Variants of a nanobody against a Hoylesella sigma-70 region 4 protein

The target was an RNA polymerase sigma-70 region 4 domain-containing protein from Hoylesella.

Target sequence: MDALTAEMHAVLMHLGQNPGCISHRMEHYIEHIFHLLPADHETIALQYFGIFGKTAVPLDRLAETNGYSLETMAMQIETDLRRLAVTPEWQMVRQLIQF

Starting nanobody, numbered sequentially along the chain: EVQLVESGGGLVQPGGSLRLSCAASGRTFGIYSMAWYRQAPGKGRELVAGITSDGSTEYADSVKGRFTISRDNAKNTLYLQMNSLRPEDTAVYYCVAIPHSRVDYFHPTYFLGSIWGQGTLVTVSS

Predicted structure:
């Protein structure tokens, strides 16, 4: 996982484990960024991180539920994050977000 | 790319002490939980100690009372103070960054998002 994608992954995991760690406005902006994914990919990603109304699902259970191997599920999540991480929208979040 | 570089390993006699350091790159160090794992020759990797982003710690039973994990978020650095070293502590020691804030996640059995250093060798021998 490249550095930019790994940073995004860590930020989103932190958000899911610490609701309210960023401003409400920033949360809504990040939620909108996920609409850039196909709808089924978005739902899976939100479940993985446990954000925006979803309860976190362990990666192995998420793979099982969707009929994927653990490796395939991990690759999909990483690929989707890589796509989002390079967007201007996420780059703006990176510059403004503080923890 | 987030990178972890361990240092401080070496050869020490039984009963001696070493202090391991792990230097991290990147602006998000403070939101990771951090851990030390070790691997003896021919063995699997095992958790030695973990510390959450807010400072809660866990230790393997075999090192409790002898080892102390700590972190300095301002310096992006993780430490392991190892006292009363024994020959069974001989291993390659790995720094691990874990993108979870809970103590039970020091066991990075999950493939995604955990970052491993290259390791530093500790040899405890007379």
């Amino acid at each position: 996982m490249d550095a930019l994608t790994a940073e995004m992954h860590a930020v989103l995991m932190h958000l899911g484990q610490n609701p309210g760690c960023i401003s409400h406005r920033m949360e809504h902006y990040i939620e909108h960024i996920f609409h850039l994914l196909p709808a089924d990919h978005e739902t899976i990603a939100l479940q993985y991180f446990g954000i925006f109304g979803k309860t976190a699902v362990p990666l192995d259970r998420l793979a099982e539920t969707n009929g994927y191997s653990l490796e395939t599920m991990a690759m999909q999540i990483e690929t989707d994050l890589r796509r989002l991480a390079v967007t201007p929208e996420w780059q703006m979040v990176r510059q403004l977000i503080q923890f | 790319e987030v990178q972890l570089v361990e240092s401080g390993g070496g050869l020490v006699q039984p009963g001696g002490s070493l202090r391991l350091s792990c230097a991290a790159s990147g602006r998000t160090f403070g939101i990771y939980s951090m851990a030390w794992y070790r691997q003896a020759p021919g063995k699997g990797r095992e958790l030695v100690a973990g510390i959450t982003s807010d400072g809660s710690t866990e230790y393997a039973d075999s090192v409790k009372g002898r080892f102390t994990i700590s972190r300095d978020n301002a310096k992006n650095t993780l430490y392991l103070q190892m006292n009363s070293l024994r020959p069974e502590d001989t291993a390659v020691y790995y720094c691990v960054a874990i993108p979870h804030s809970r103590v039970d996640y020091f066991h990075p059995t999950y493939f995604l998002g955990s970052i491993w250093g290259q390791g530093t060798l500790v040899t405890v021998s007379s």

Every structure and binding effect described here was predicted by computation, not measured.

1. R102N+L112T changed the binder's CDR3, where Arg102 grazed target Gln17 and Leu112 lay against target Met1, His9, Tyr48 and Ile77. The pair was likely a severe setback, and the starting design remained the incumbent, the best so far. No reliable pose emerged. Threonine may have been too small and polar to replace leucine, although the two mutations were not separated.

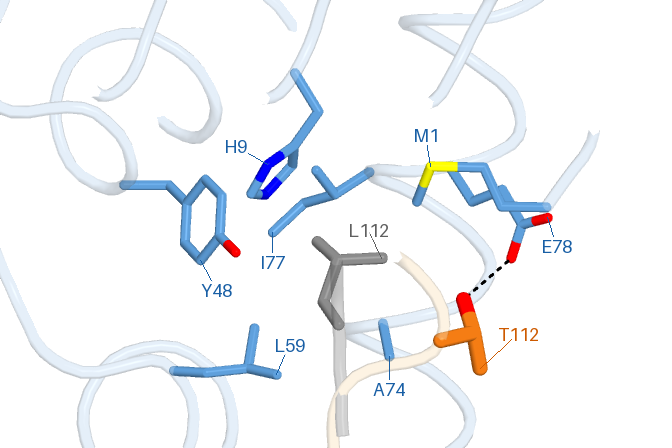
L112T, with the old side chain gray, the new one orange and target residues including Met1, His9, Tyr48 and Ile77 blue. Throughout, dashed lines are the polar contacts of just the one model drawn; the description keeps to bonds found in a majority of the models.

2. P99N+Y105W replaced binder Pro99, which rested on target His9 and Ala10, and Tyr105, which had no steady partner on the target. The predicted effect on binding was strongly unfavorable. The complex could not be modelled with confidence. Losing proline's rigid, nonpolar ring was a plausible cause, but the added tryptophan could also have disturbed CDR3.

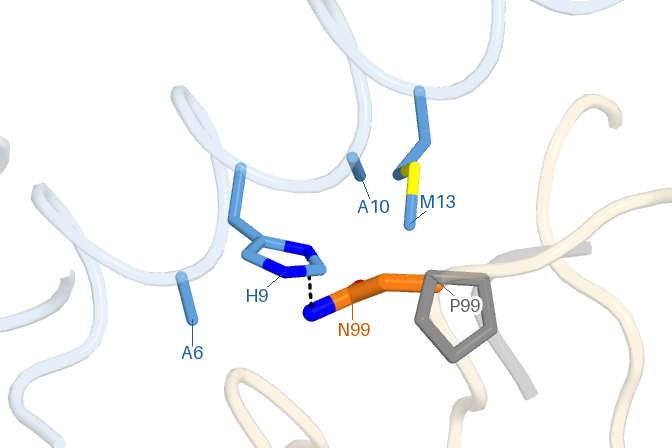
P99N beside target Ala6, His9, Ala10 and Met13.

3. R27E+L112Y combined a tyrosine at the binder's Leu112 site with a charge reversal in CDR1. Binder Arg27 had formed a salt bridge with target Glu7 and hydrogen bonds to the backbone of target Arg94 and Ile97, close to Arg94's own positive charge. The computed outcome for target engagement was a heavy loss. No dependable pose was found, leaving both repulsion from Glu7 and a poorly accommodated tyrosine hydroxyl as possible reasons.

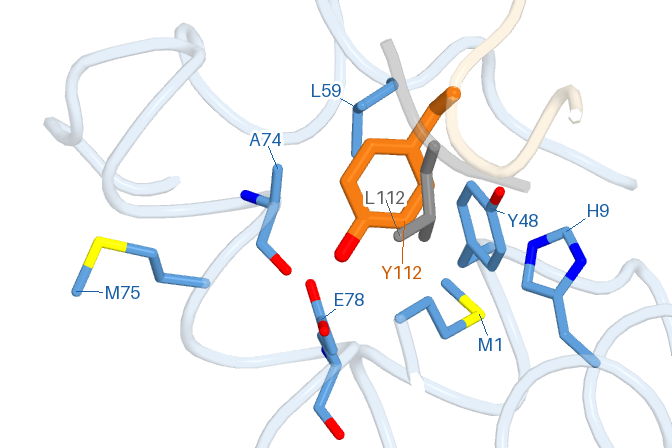
L112Y laid onto the earlier design's pose, near target Met1, His9, Tyr48 and Leu59.

4. S101G+P108S altered binder Ser101, which hydrogen-bonded to target Gln17 through both backbone and side chain, and Pro108, which made no lasting target contact. This variant was likely an improvement and became the incumbent. Gly101 kept the backbone bond, while Ser108 stayed out of the interface. The serine hydroxyl at 101 thus appeared dispensable, but the contacts did not explain the gain or assign it to either mutation.

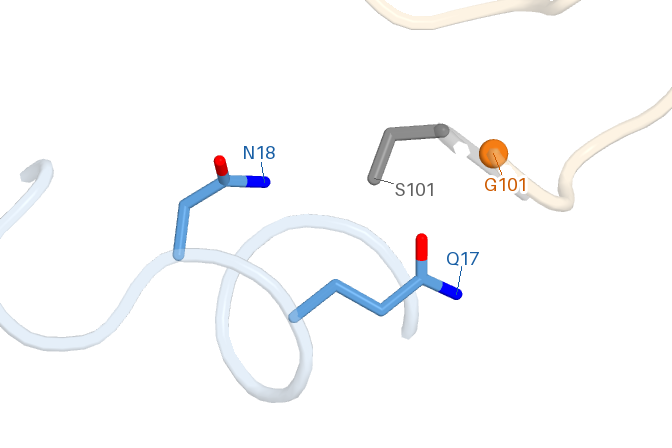
S101G with target Gln17 and Asn18.

5. L112F enlarged binder Leu112, which in the incumbent touched target Met1, His9, Tyr48, Ala74 and Ile77. The predicted effect on binding was essentially null, and leucine was retained. Phe112 kept those neighbors and reached target Leu59 and Glu78, while binder Arg27 lost its salt bridge to target Glu7. The site seemed to have room for an aromatic ring, though wider contact brought no net advantage here.

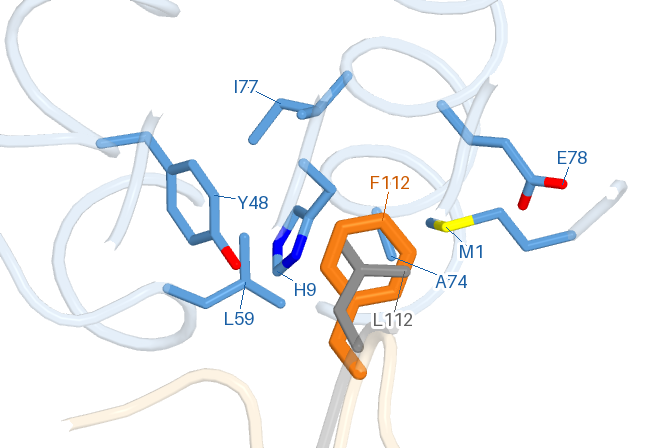
L112F among target Met1, His9, Tyr48, Leu59, Ala74, Ile77 and Glu78.

6. I31T+L112V shortened the same leucine along with binder Ile31, a CDR1 residue nestled against target Ala10, Val11, His14 and Phe99. Modelled engagement of the target fell sharply. The variant had no trustworthy pose. Trimming both hydrophobic side chains, and making one polar, probably left their sites underfilled, though the share of each was unknown.

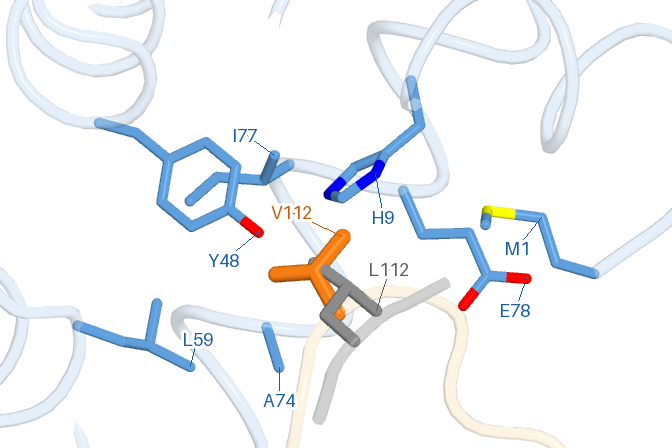
L112V near target Met1, His9, Tyr48, Ala74 and Ile77.

7. Y32R+G101K put positive charges in place of binder Tyr32, which leaned on target Ala10, and Gly101, whose backbone bonded to target Gln17. The pair was likely a setback. Arg32 hydrogen-bonded to the backbone of target Ala6, Lys101 added contacts with target Gln17 and Asn18, and binder Thr28 reached Ala10. However, binder Ile31 left target Val11, binder Pro99 left Ala10, and the Arg27 salt bridge disappeared. The new polar bonds apparently did not repay the disturbed packing.

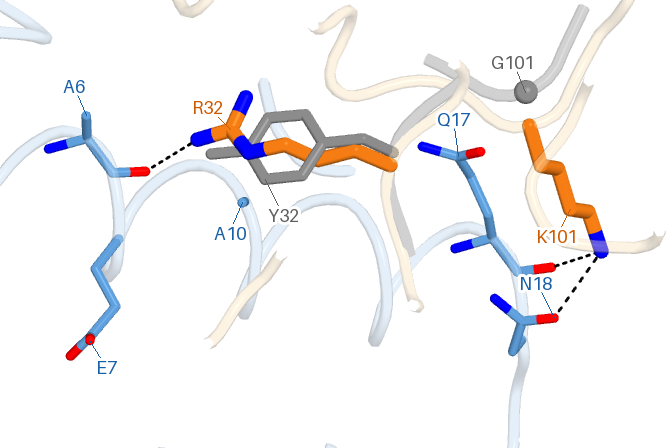
Y32R+G101K with target Ala6, Glu7, Ala10, Gln17 and Asn18.

8. R27Y exchanged binder Arg27, then paired with target Glu7 and bonded to the backbone of target Arg94, for a neutral aromatic residue. The prediction put its effect on binding as strongly unfavorable. No convincing placement on the target was obtained. As a lone mutation, it showed that position 27 mattered, presumably because tyrosine lacked arginine's charge, flexible reach and array of hydrogen-bond donors.

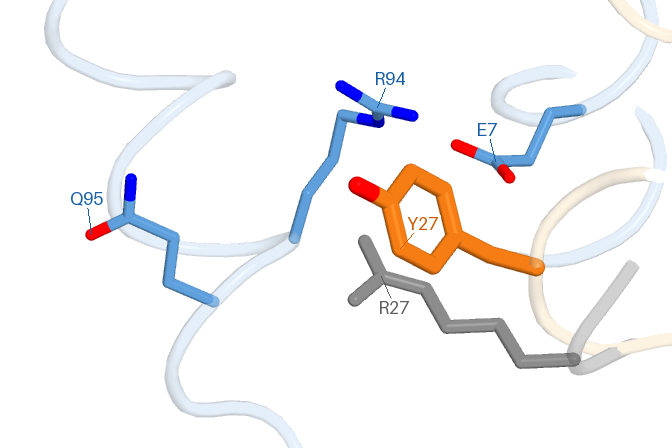
R27Y beside target Glu7, Arg94 and Gln95.

9. Y32W gave a larger ring system to binder position 32 in CDR1, where tyrosine had rested against target Ala10. It was likely a major improvement and became the incumbent. Trp32 covered target Ala6 as well as Ala10, and binder Ile115 also settled against Ala6. These alanines, a helical turn apart, probably offered a flat, nonpolar surface suited to the broad indole. Binder Arg27 lost both its salt bridge and its proximity to the charge of target Arg94, suggesting that the bridge was not essential.

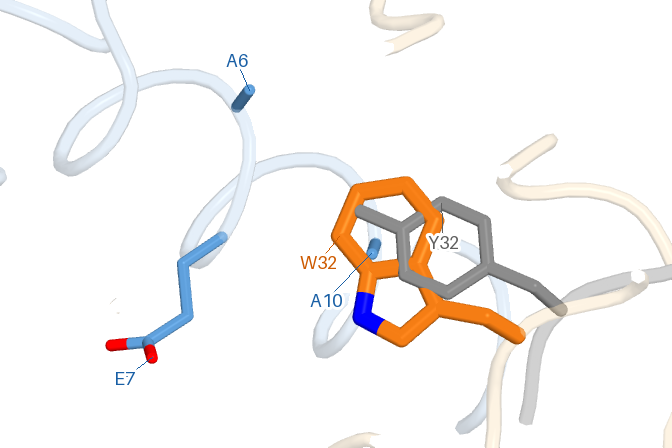
Y32W with target Ala6, Glu7 and Ala10.

10. R27E reversed the charge of binder Arg27, which now hydrogen-bonded to the backbone of target Arg94, Gln95 and Ile97. The computed outcome for engagement was a large loss. Glu27 only brushed target Glu7 and Arg94. A carboxylate cannot donate hydrogen bonds to backbone carbonyls, so the result suggested that much of arginine's value lay in those bonds.

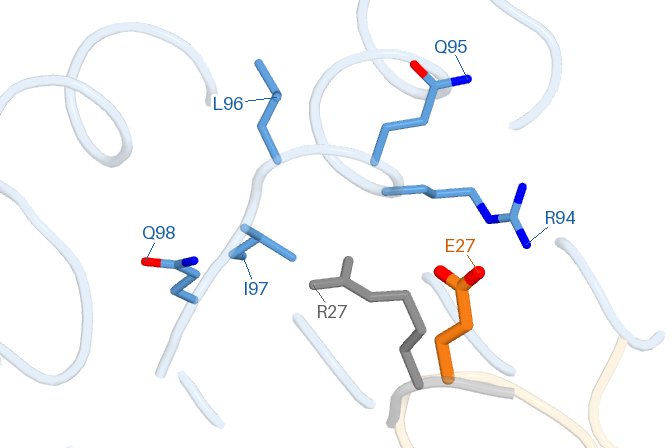
R27E near target Arg94, Gln95, Leu96, Ile97 and Gln98.

11. W32Y+I115Y placed tyrosine at binder Trp32, which spanned target Ala6 and Ala10, and at Ile115 in CDR3, which touched Ala6. The combination was likely a major setback. Tyr115 still met Ala6, but Tyr32 reached only Ala10, and binder Pro99 lost its contact with that alanine. The return of the Arg27 salt bridge did not compensate. The smaller ring at 32 was the probable cause, with the part played by I115Y unresolved.

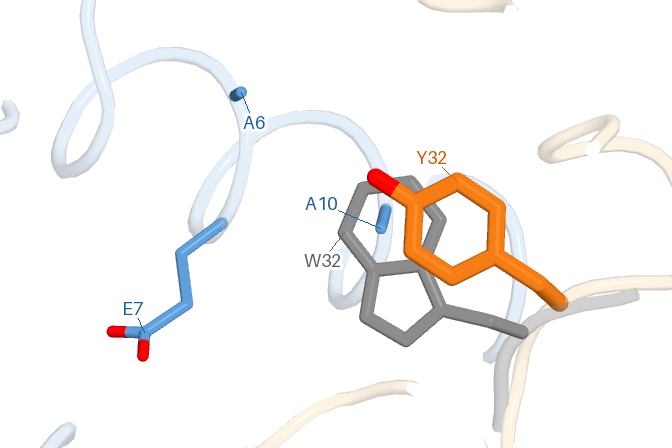
W32Y beside target Ala6, Glu7 and Ala10.

12. I31M+W32M substituted methionine for binder Ile31, in contact with target Ala10, Val11, His14 and Phe99, and for Trp32 on the alanine surface. The expected effect on binding was very unfavorable. Met31 lost Ala10, Met32 found no stable partner, and binder Ile115 came away from target Ala6. Binder Thr28 and Tyr110 picked up target Ala10 and Ala74, respectively. Even so, flexible chains seemed poor substitutes for a branched residue and a rigid ring.

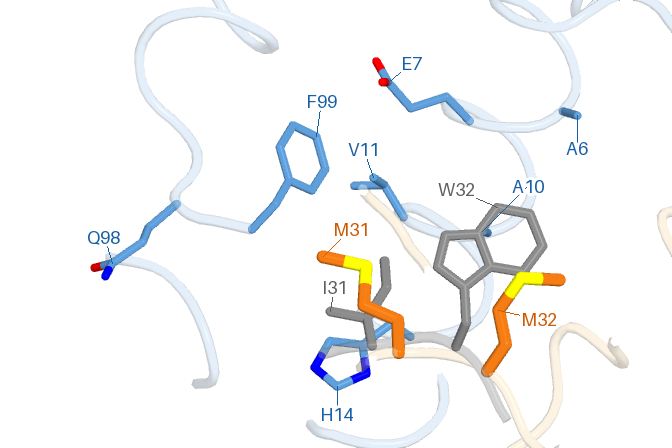
I31M+W32M among target Ala6, Ala10, Val11, His14 and Phe99.

13. G113S+I115E changed binder Gly113, which skimmed target Met1, Ala6 and His9, and Ile115, which sat against Ala6. The modelled outcome for engagement was a loss. The pose shifted, with Ser113 only grazing Met1 and Glu115 holding no steady contact. Binder Leu112 left Met1 and His9, while binder Pro99 and His100 made new contacts with His9, and Trp32 replaced Thr28 against target Glu7. A charge beside the nonpolar Ala6, or extra bulk at 113, may have displaced the loop.

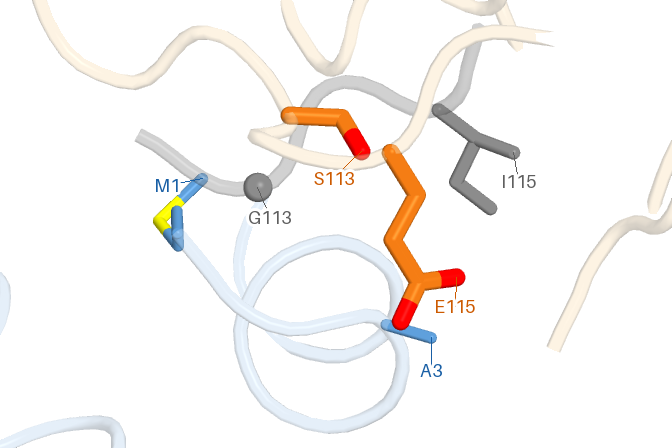
G113S+I115E, with the old binder laid onto the new pose, near target Met1 and Ala3.

14. I31L+G101Q swapped binder Ile31, still against target Ala10, Val11, His14 and Phe99, for its isomer, and added a side chain to Gly101, the backbone partner of target Gln17. This variant was likely a setback. Leu31 lost Ala10, as methionine had, and Gln101 retained only a glancing contact with Gln17. Either the altered branching or the missing hydrogen bond could have been responsible.

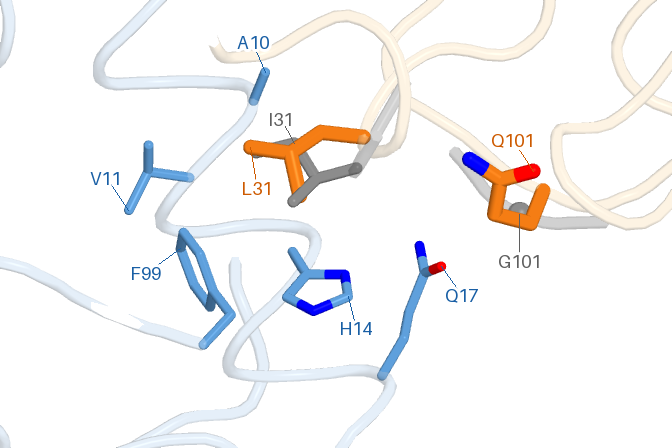
I31L+G101Q with target Ala10, Val11, His14, Gln17 and Phe99.

15. D54G+L112F altered binder Asp54 in CDR2, which had no persistent target contact, and Leu112, which by then touched target Met1, His9 and Tyr48. The predicted effect on binding was favorable, and both mutations passed into the incumbent. Gly54 remained outside the interface, whereas Phe112 extended to target Leu59, Ala74, Ile77 and Glu78. Fuller packing was a plausible reason. Yet L112F alone had been neutral in variant 5, so the gain may have depended on Gly54 or on the presence of Trp32.

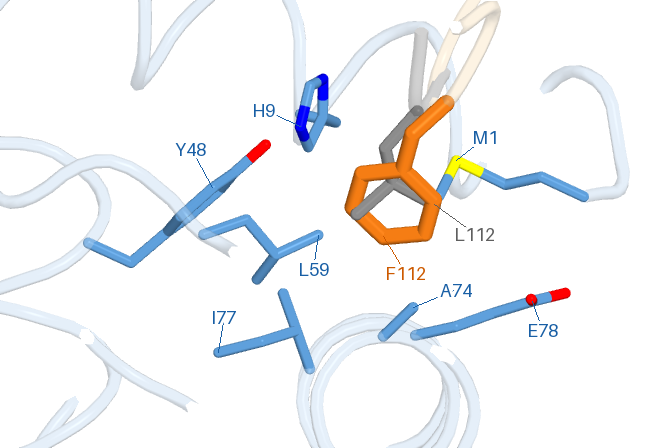
L112F among target Met1, His9, Tyr48, Leu59, Ala74, Ile77 and Glu78.

16. W32M+P99Y replaced binder Trp32, lying over target Ala6 and Ala10, and binder Pro99, lying over target His9 and Ala10. Computed engagement dropped steeply. No pose could be assigned with confidence. Removing the indole and putting a bulky ring in place of compact proline could each have spoiled the fit against this helix.

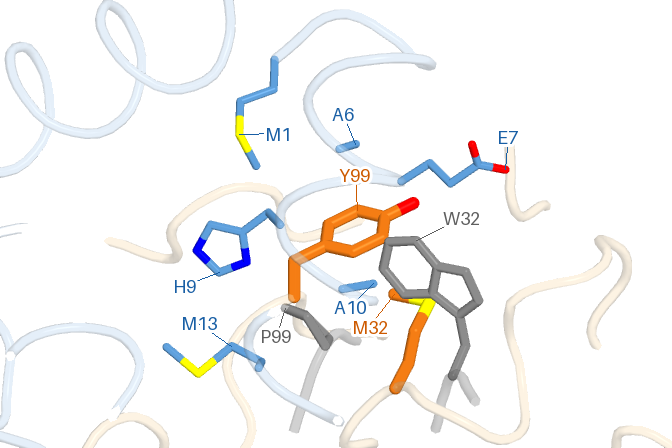
W32M+P99Y near target Ala6, His9, Ala10 and Met13.

17. W32Y, this time alone, returned tyrosine to the binder position where tryptophan covered target Ala6 and Ala10. It was likely a severe setback. Tyr32 kept Ala10 but not Ala6. The result mirrored variant 9 and supported the inference that the ring needed to span both alanines.

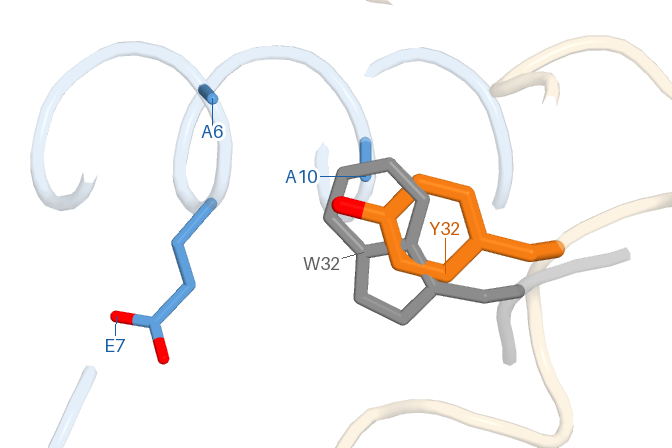
W32Y with target Ala6, Glu7 and Ala10.

18. F112T put a small polar residue at binder Phe112, which contacted target Met1, His9, Tyr48, Leu59, Ala74, Ile77 and Glu78. The predicted outcome for engagement was a large loss. Thr112 made only faint contact with Met1, His9 and Tyr48. It presumably left this largely nonpolar site unfilled, in keeping with the threonine and valine of variants 1 and 6.

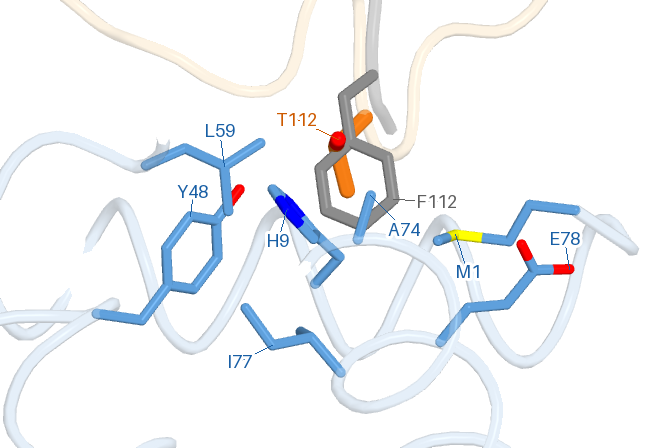
F112T among target Met1, His9, Tyr48, Leu59, Ala74, Ile77 and Glu78.

The best design overall was variant 15, carrying Y32W+D54G+S101G+P108S+L112F. It was predicted to be far better than the starting nanobody, and its interface was modelled with confidence.

Final sequence: EVQLVESGGGLVQPGGSLRLSCAASGRTFGIWSMAWYRQAPGKGRELVAGITSGGSTEYADSVKGRFTISRDNAKNTLYLQMNSLRPEDTAVYYCVAIPHGRVDYFHSTYFFGSIWGQGTLVTVSS

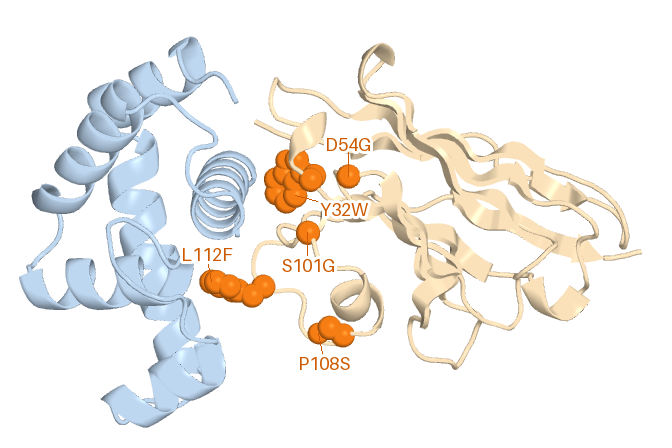
The final complex, with the target pale blue, the binder pale orange and side chains that differ from the start as orange spheres.

The predictions favored a binder that covered the target's first helix with well-fitted nonpolar side chains. The clearest preference was tryptophan at binder position 32, across target Ala6 and Ala10. Position 112 called for a large hydrophobic residue near target Met1, His9 and Tyr48, with phenylalanine at least matching leucine. Position 27 called for arginine, apparently more for hydrogen bonding to the target backbone at Arg94 than for a salt bridge.

On weaker evidence from paired mutations, the predictions favored keeping binder Ile31 against target Ala10, Val11, His14 and Phe99, binder Pro99 against His9 and Ala10, a nonpolar residue at 115 beside Ala6, and glycine at 113 and at 101, whose backbone bonded to target Gln17. They disfavored tyrosine at 32, threonine at 112, and glutamate or tyrosine at 27, as well as combinations that put methionine or arginine at 32 or an acid at 115. Extra polar contacts brought no predicted benefit when they came at the expense of packing on the helix.